Nanobody design against a Corynebacterium peptide ABC transporter

Target, a peptide ABC transporter from Corynebacterium (possibly a single domain of it): MALERLTVKLHDGAVFYFNAGAALGDPSSRLDLLRDAVDTDSLFRSPDINGNMRQFLGSEVSNYHLD

Starting nanobody, numbered sequentially along the chain: QVQLVETGGGLVQPGGSLRLSCTASGFTFRFYGMNWVRQAPGKGLEWLSGIDHDGDSTYYADSVKGRFTISRDNAKNTLYLQMNSLQPDDTAVYFCAKSRIAFDDDFGDPSGLNYWGQGTQVTVSS

Backbone model:
């Protein structure tokens, strides 16, 4: 079964795509990291689906969802 | 709601020891580095020590290296600072603070901290 894709939209209109699975050597999903950052206005930092490093504050996120 | 609560401050004689605790709630504690910062009367903030998300790396300002030991217990959402050989210059309000970036290993600058406790007073006097 293919891993779901995490889509993140920022208030400024930017859209980023991430693999939803485990991140940064932690067994927690990338969704858990993003949710925590949004809830606490912490910095989310992760490579996107193409391997490019992306970062933004939780307060910059307009919405996010799994595909 | 992020909450950091420091305990363990008090009055101690020079050469004495104290152990500070900081209990955390409202965020996933094991994702973030944690820090101790102090403010002496009439002075600015002084970063003292940091510990990464899983406790594998610890960092100290030169002023406290060898006397203070930072540790954490992720199962209890608690950060600690063991303070030994305390001197009058250690008198300050001590703050527990959360790093803004998950899994960050860049420590030493208070501007990278997004949530702070209310502080606990440590007074070292004869």

All structures and binding outcomes here are computed predictions, and none comes from an experiment.

1. Q: How does the replacement F103L, in the binder's CDR3, affect the starting design?
A: Predicted affinity increases greatly. Phenylalanine lies against target L24, D26 and L33, whereas leucine touches only L33. The smaller hydrophobic side chain may fit more comfortably, though the contacts alone do not explain the gain. This candidate becomes the template, the best design so far and the basis for further replacements.

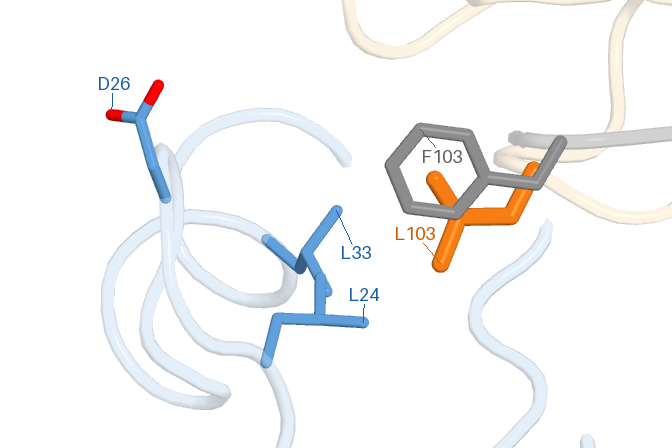
F103L near target L24, D26 and L33, with the old side chain gray, the new one orange and target residues blue. These views use one predicted model apiece and draw its polar contacts as dashes; the text goes by what most predictions agree on, which may be fewer bonds.

2. Q: What happens with Y32A in CDR1?
A: The candidate is a far poorer predicted binder than the template. Binder Y32 hydrogen-bonds to D36 on a target helix and rests against both D36 and S42. With alanine, the nanobody cannot be reliably placed on the target, probably because both the hydroxyl and the ring are gone.

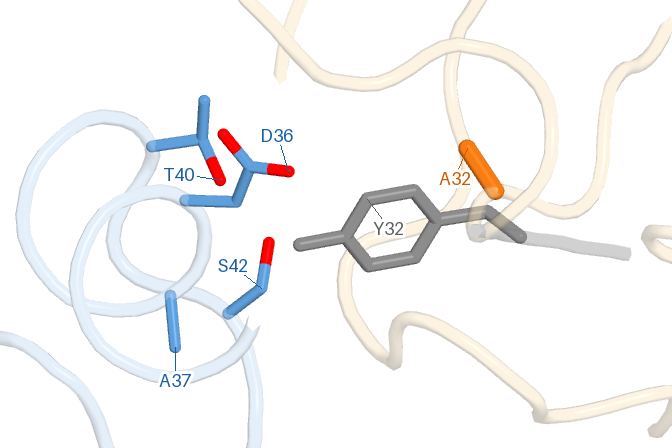
Y32A beside target D36, A37, T40 and S42.

3. Q: How does F27D, also in CDR1, fare?
A: Predicted affinity decreases sharply, and the bound arrangement becomes uncertain. Binder F27 only grazes target D36 and T40, so lost contact seems an insufficient explanation. The ring may support the shape of CDR1, and aspartate could also be repelled by target D36.

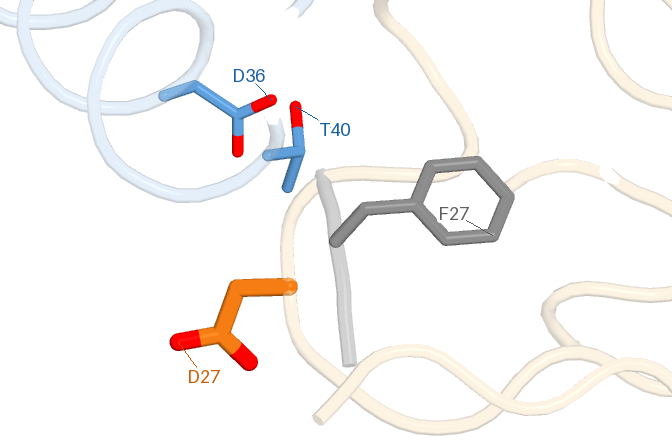
F27D laid onto the earlier design's pose, near target D36 and T40.

4. Q: What does N114H in CDR3 do?
A: It gives a poorer predicted binder. The template's asparagine hydrogen-bonds to S42 in a target loop, while histidine leans on neighbouring D41 instead. The bulkier ring apparently cannot reproduce the bonding geometry of the small amide.

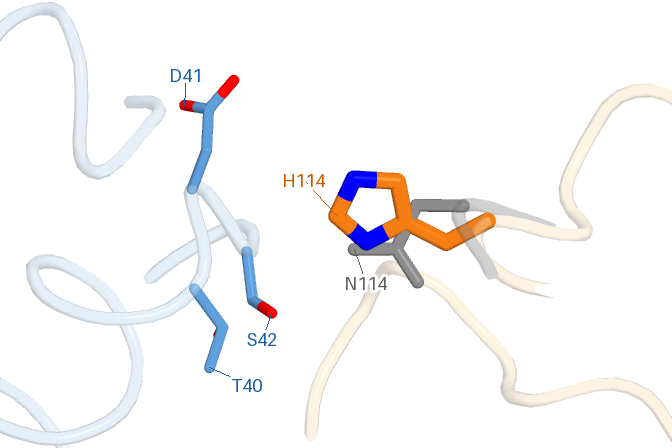
N114H with target T40, D41 and S42.

5. Q: Where does R30I in CDR1 leave the design?
A: Predicted affinity is essentially unchanged, and the template stays. Binder R30 forms a salt bridge with target D26 in the starting design, but in the template it simply rests on target P27. Isoleucine makes no lasting contact, which suggests that this position now contributes little.

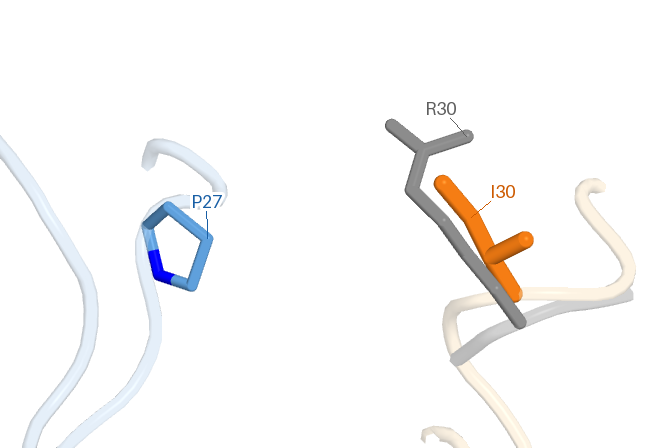
R30I next to target P27.

6. Q: What comes of Y32S in CDR1?
A: A large decrease in predicted affinity follows, with no dependable model of the complex. Serine keeps a hydroxyl, but is probably too short to bond with target D36 as tyrosine does, and it has no ring to lay against D36 and S42. Together with Y32A, this suggests that tyrosine's reach and bulk matter.

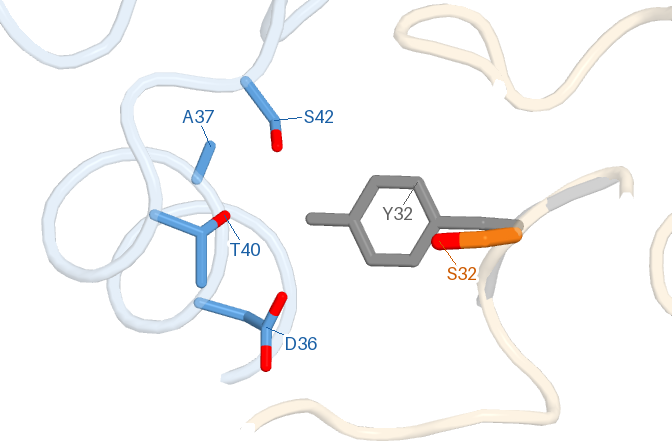
Y32S superimposed on the earlier design's pose, with target D36, A37, T40 and S42.

7. Q: How does a candidate with F31I in CDR1 compare?
A: It is a much poorer predicted binder, and its placement is unresolved. Binder F31 spreads across target S28 and the helix residues D32, L33 and D36. Isoleucine is also hydrophobic, so the loss points to a need for the broad, flat shape of the ring.

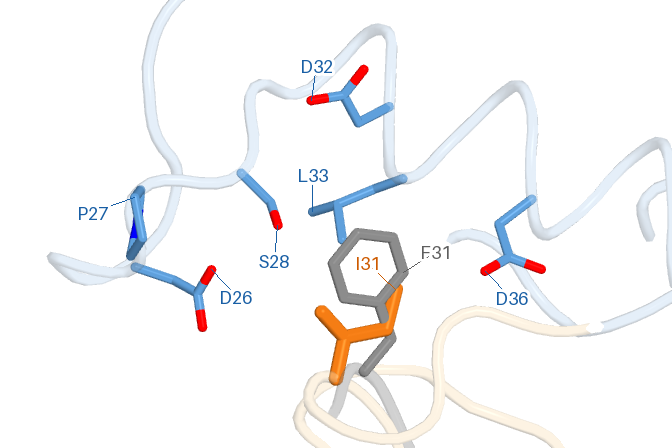
F31I among target D26, P27, S28, D32, L33 and D36.

8. Q: What is the effect of T28R/K98Q, in CDR1 and CDR3?
A: Predicted affinity decreases steeply, and no clear binding mode emerges. In the template, binder T28 holds target D36 through backbone and side-chain hydrogen bonds, and binder K98 bonds to target S42. Arginine may crowd the first site and glutamine may fall short of the second, but their effects cannot be separated.

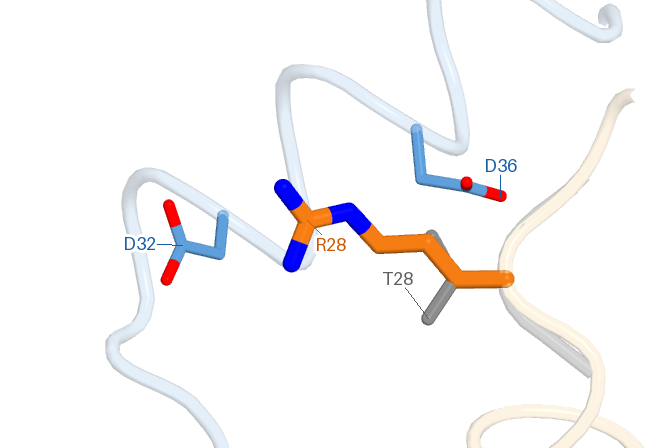
T28R laid onto the earlier design's pose, beside target D32 and D36.

9. Q: What about S57N/I101A, in CDR2 and CDR3?
A: This is a better predicted binder, and both replacements enter the template. Binder position 57 has no persistent contact with either side chain. Binder I101 touches L43 and R45 on a target strand, while alanine keeps only the L43 contact. Less bulk may let CDR3 settle along the strand, although neither replacement is tested alone.

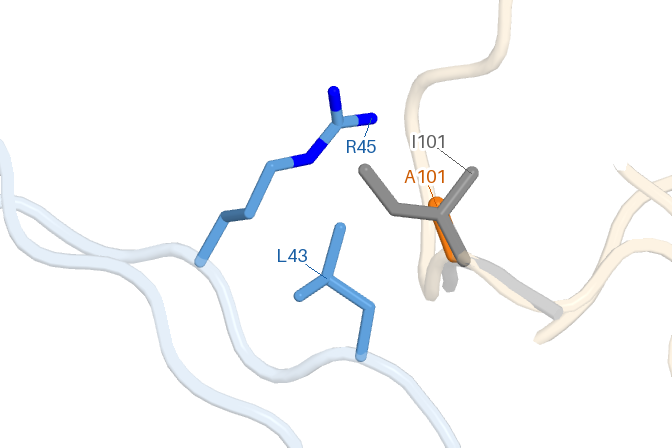
I101A with target L43 and R45.

10. Q: How does the template respond to F31I/L103W, in CDR1 and CDR3?
A: Its predicted affinity decreases greatly, leaving the complex poorly defined. Binder F31 and L103 share a hydrophobic patch at target L24 and L33, and F31 also meets target D32 and D36. Tryptophan may be too large there, in keeping with leucine outperforming phenylalanine. However, F31I is already damaging alone and could account for the result.

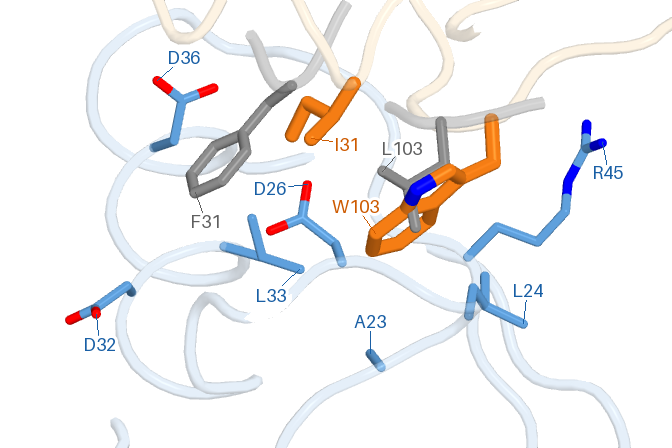
F31I/L103W near target residues including L24, D32, L33 and D36.

11. Q: What follows from F31G/H53L, in CDR1 and CDR2?
A: The result is a far poorer predicted binder with no trustworthy docked position. Glycine removes the ring that covers target L24, D32, L33 and D36, and may also loosen the loop. Binder H53 has no stable contact in this template, so F31G is the likelier cause, though it is not isolated.

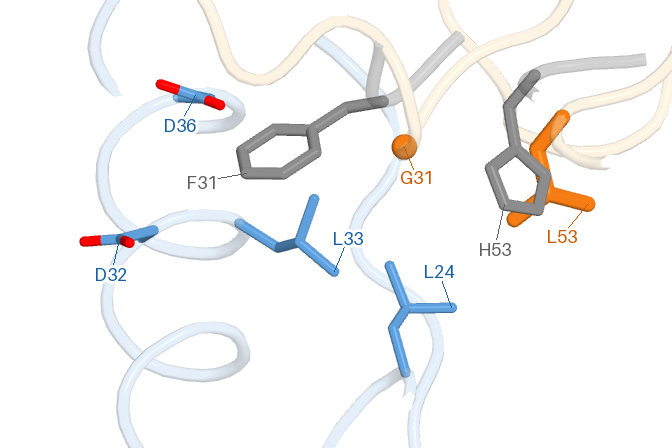
F31G/H53L with target L24, D32, L33 and D36.

12. Q: How does R100V in CDR3 fare?
A: Predicted affinity stays about level, and the template keeps arginine. Valine loses the contact with target L57, but still touches target S42 and retains the backbone-to-backbone hydrogen bond with target L43. That bond uses no side-chain atoms, and valine suits extended backbones, which may explain the tolerance.

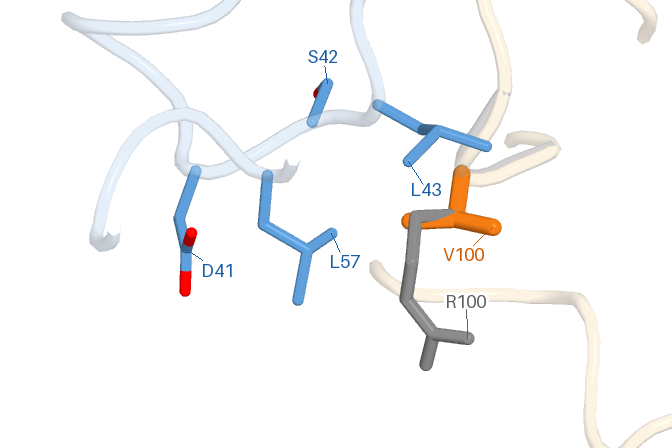
R100V beside target D41, S42, L43 and L57.

13. Q: What do the CDR3 replacements R100F/Y115W do together?
A: They make a much poorer predicted binder. Binder F100 keeps the backbone bond to target L43 and the contact with L57, but lies against L43 in place of S42. Binder W115 still bonds to the backbone of target T40, yet loses tyrosine's close fit against that residue. A looser fit around target T40 and S42 may be responsible, but these modest shifts do not fully explain so large a loss or single out either replacement.

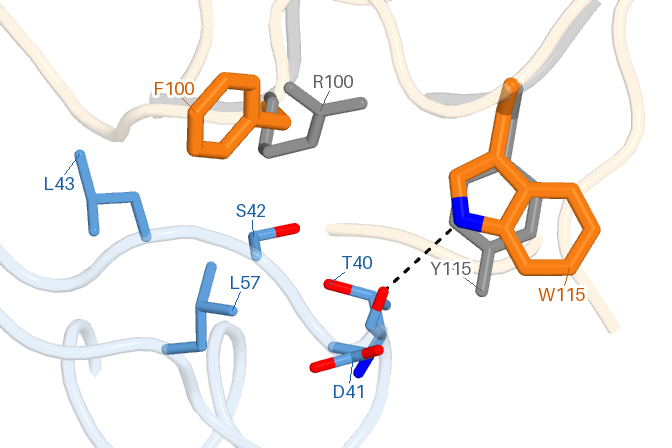
R100F/Y115W with target T40, D41, S42, L43 and L57.

14. Q: What happens with A102V in CDR3?
A: Predicted affinity increases, and the candidate becomes the template. Valine keeps alanine's backbone-to-backbone hydrogen bond with target L43 and adds a contact with target F44. Binder R100 also comes to rest against L43. A branched, strand-favoring side chain plausibly steadies this pairing while covering some of the target's aromatic ring.

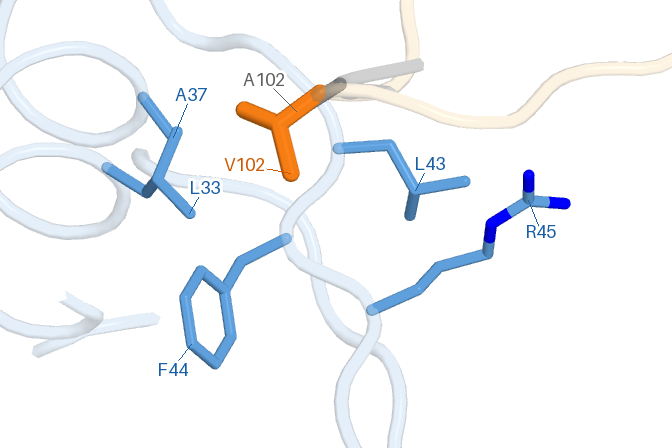
A102V among target L33, A37, L43, F44 and R45.

15. Q: How does L103H/N114L, both in CDR3, compare?
A: It is a far poorer predicted binder, and its position on the target is uncertain. Histidine puts a polar ring where leucine meets the hydrophobic target L33. Leucine at binder position 114 cannot supply asparagine's side-chain hydrogen bond to target S42. Either mismatch, or both, could be the cause.

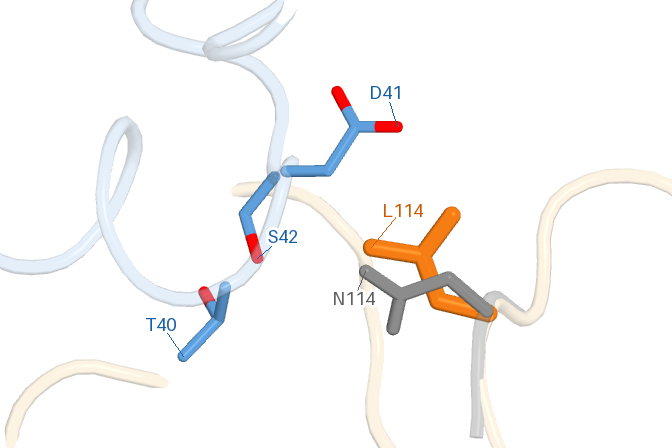
N114L overlaid on the earlier design's pose, near target T40, D41 and S42.

16. Q: What comes of R30K/Y115L, in CDR1 and CDR3?
A: Predicted affinity decreases sharply, and no reliable complex is modelled. Binder R30 merely brushes target S28, and lysine preserves its charge. Binder Y115 sits against target T40 and donates a hydrogen bond to its backbone, which leucine's side chain cannot do. Since position 30 tolerates isoleucine in an earlier template, Y115L is the more probable cause.

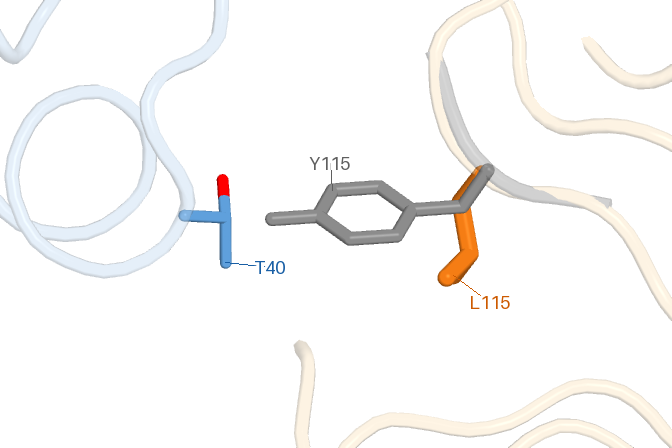
Y115L laid onto the earlier design's pose, next to target T40.

17. Q: Where does F27Q/T28R in CDR1 leave the design?
A: The candidate is a much poorer predicted binder, without a well-defined orientation. It gives up the ring that skims target D36 and T40, along with the threonine that hydrogen-bonds to D36. Both positions also change in earlier candidates with large losses, so this stretch seems sensitive, although T28R is never tested alone.

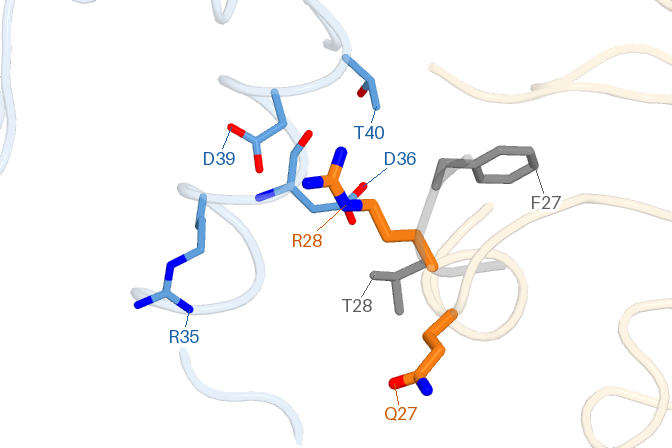
F27Q/T28R superimposed on the earlier design's pose, with target R35, D36, D39 and T40.

18. Q: What is the effect of F27N/V102M, in CDR1 and CDR3?
A: Predicted affinity decreases greatly, and the binding mode is unclear. A polar residue again displaces binder F27 from the fringe of target D36 and T40, perhaps unsettling CDR1. Methionine may also be too long where valine pairs with target L43 and meets F44. The share of each replacement is unknown.

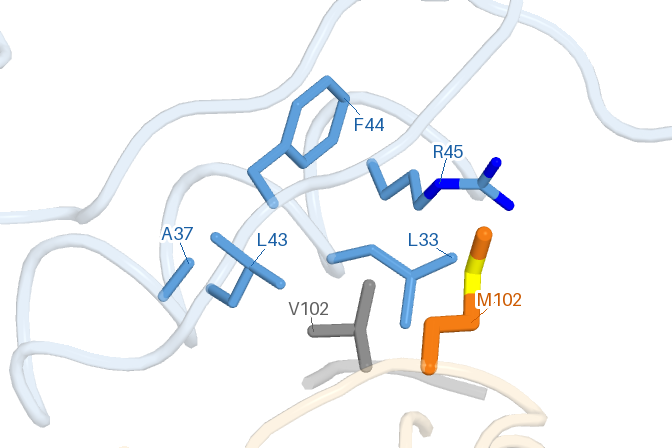
V102M among target L33, A37, L43, F44 and R45.

The best design overall is candidate 14, which carries S57N/I101A/A102V/F103L. It is a far better predicted binder than the starting nanobody, and its interface is modelled with moderate confidence.

Final sequence: QVQLVETGGGLVQPGGSLRLSCTASGFTFRFYGMNWVRQAPGKGLEWLSGIDHDGDNTYYADSVKGRFTISRDNAKNTLYLQMNSLQPDDTAVYFCAKSRAVLDDDFGDPSGLNYWGQGTQVTVSS

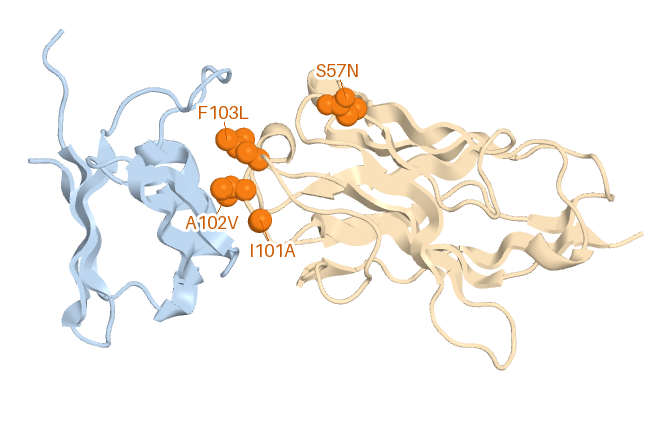
The whole final complex, with the target pale blue, the binder pale orange and side chains that differ from the start as orange spheres.

Against the target helix, the predictions favor keeping binder T28 and Y32 to hydrogen-bond with target D36, and the flat ring of binder F31 to cover target D32, L33 and D36. Binder F27 appears important despite little direct contact. Around target T40 and S42, they favor side chains that can hydrogen-bond: binder K98 and N114 to S42, and binder Y115 to the T40 backbone.

Along the target strand, the predictions favor backbone pairing from binder positions 100 and 102 to target L43, supported by compact hydrophobic side chains. These are valine at 102 against target F44, leucine at 103 against target L33 and, less certainly, alanine at 101. A positive charge seems dispensable at binder position 30 or 100. The predictions argue against shrinking binder Y32, removing the rings of binder F27 or F31, and placing histidine at 114. On evidence from paired replacements only, they also discourage disturbing binder T28, K98 or Y115, or making position 103 very bulky or polar.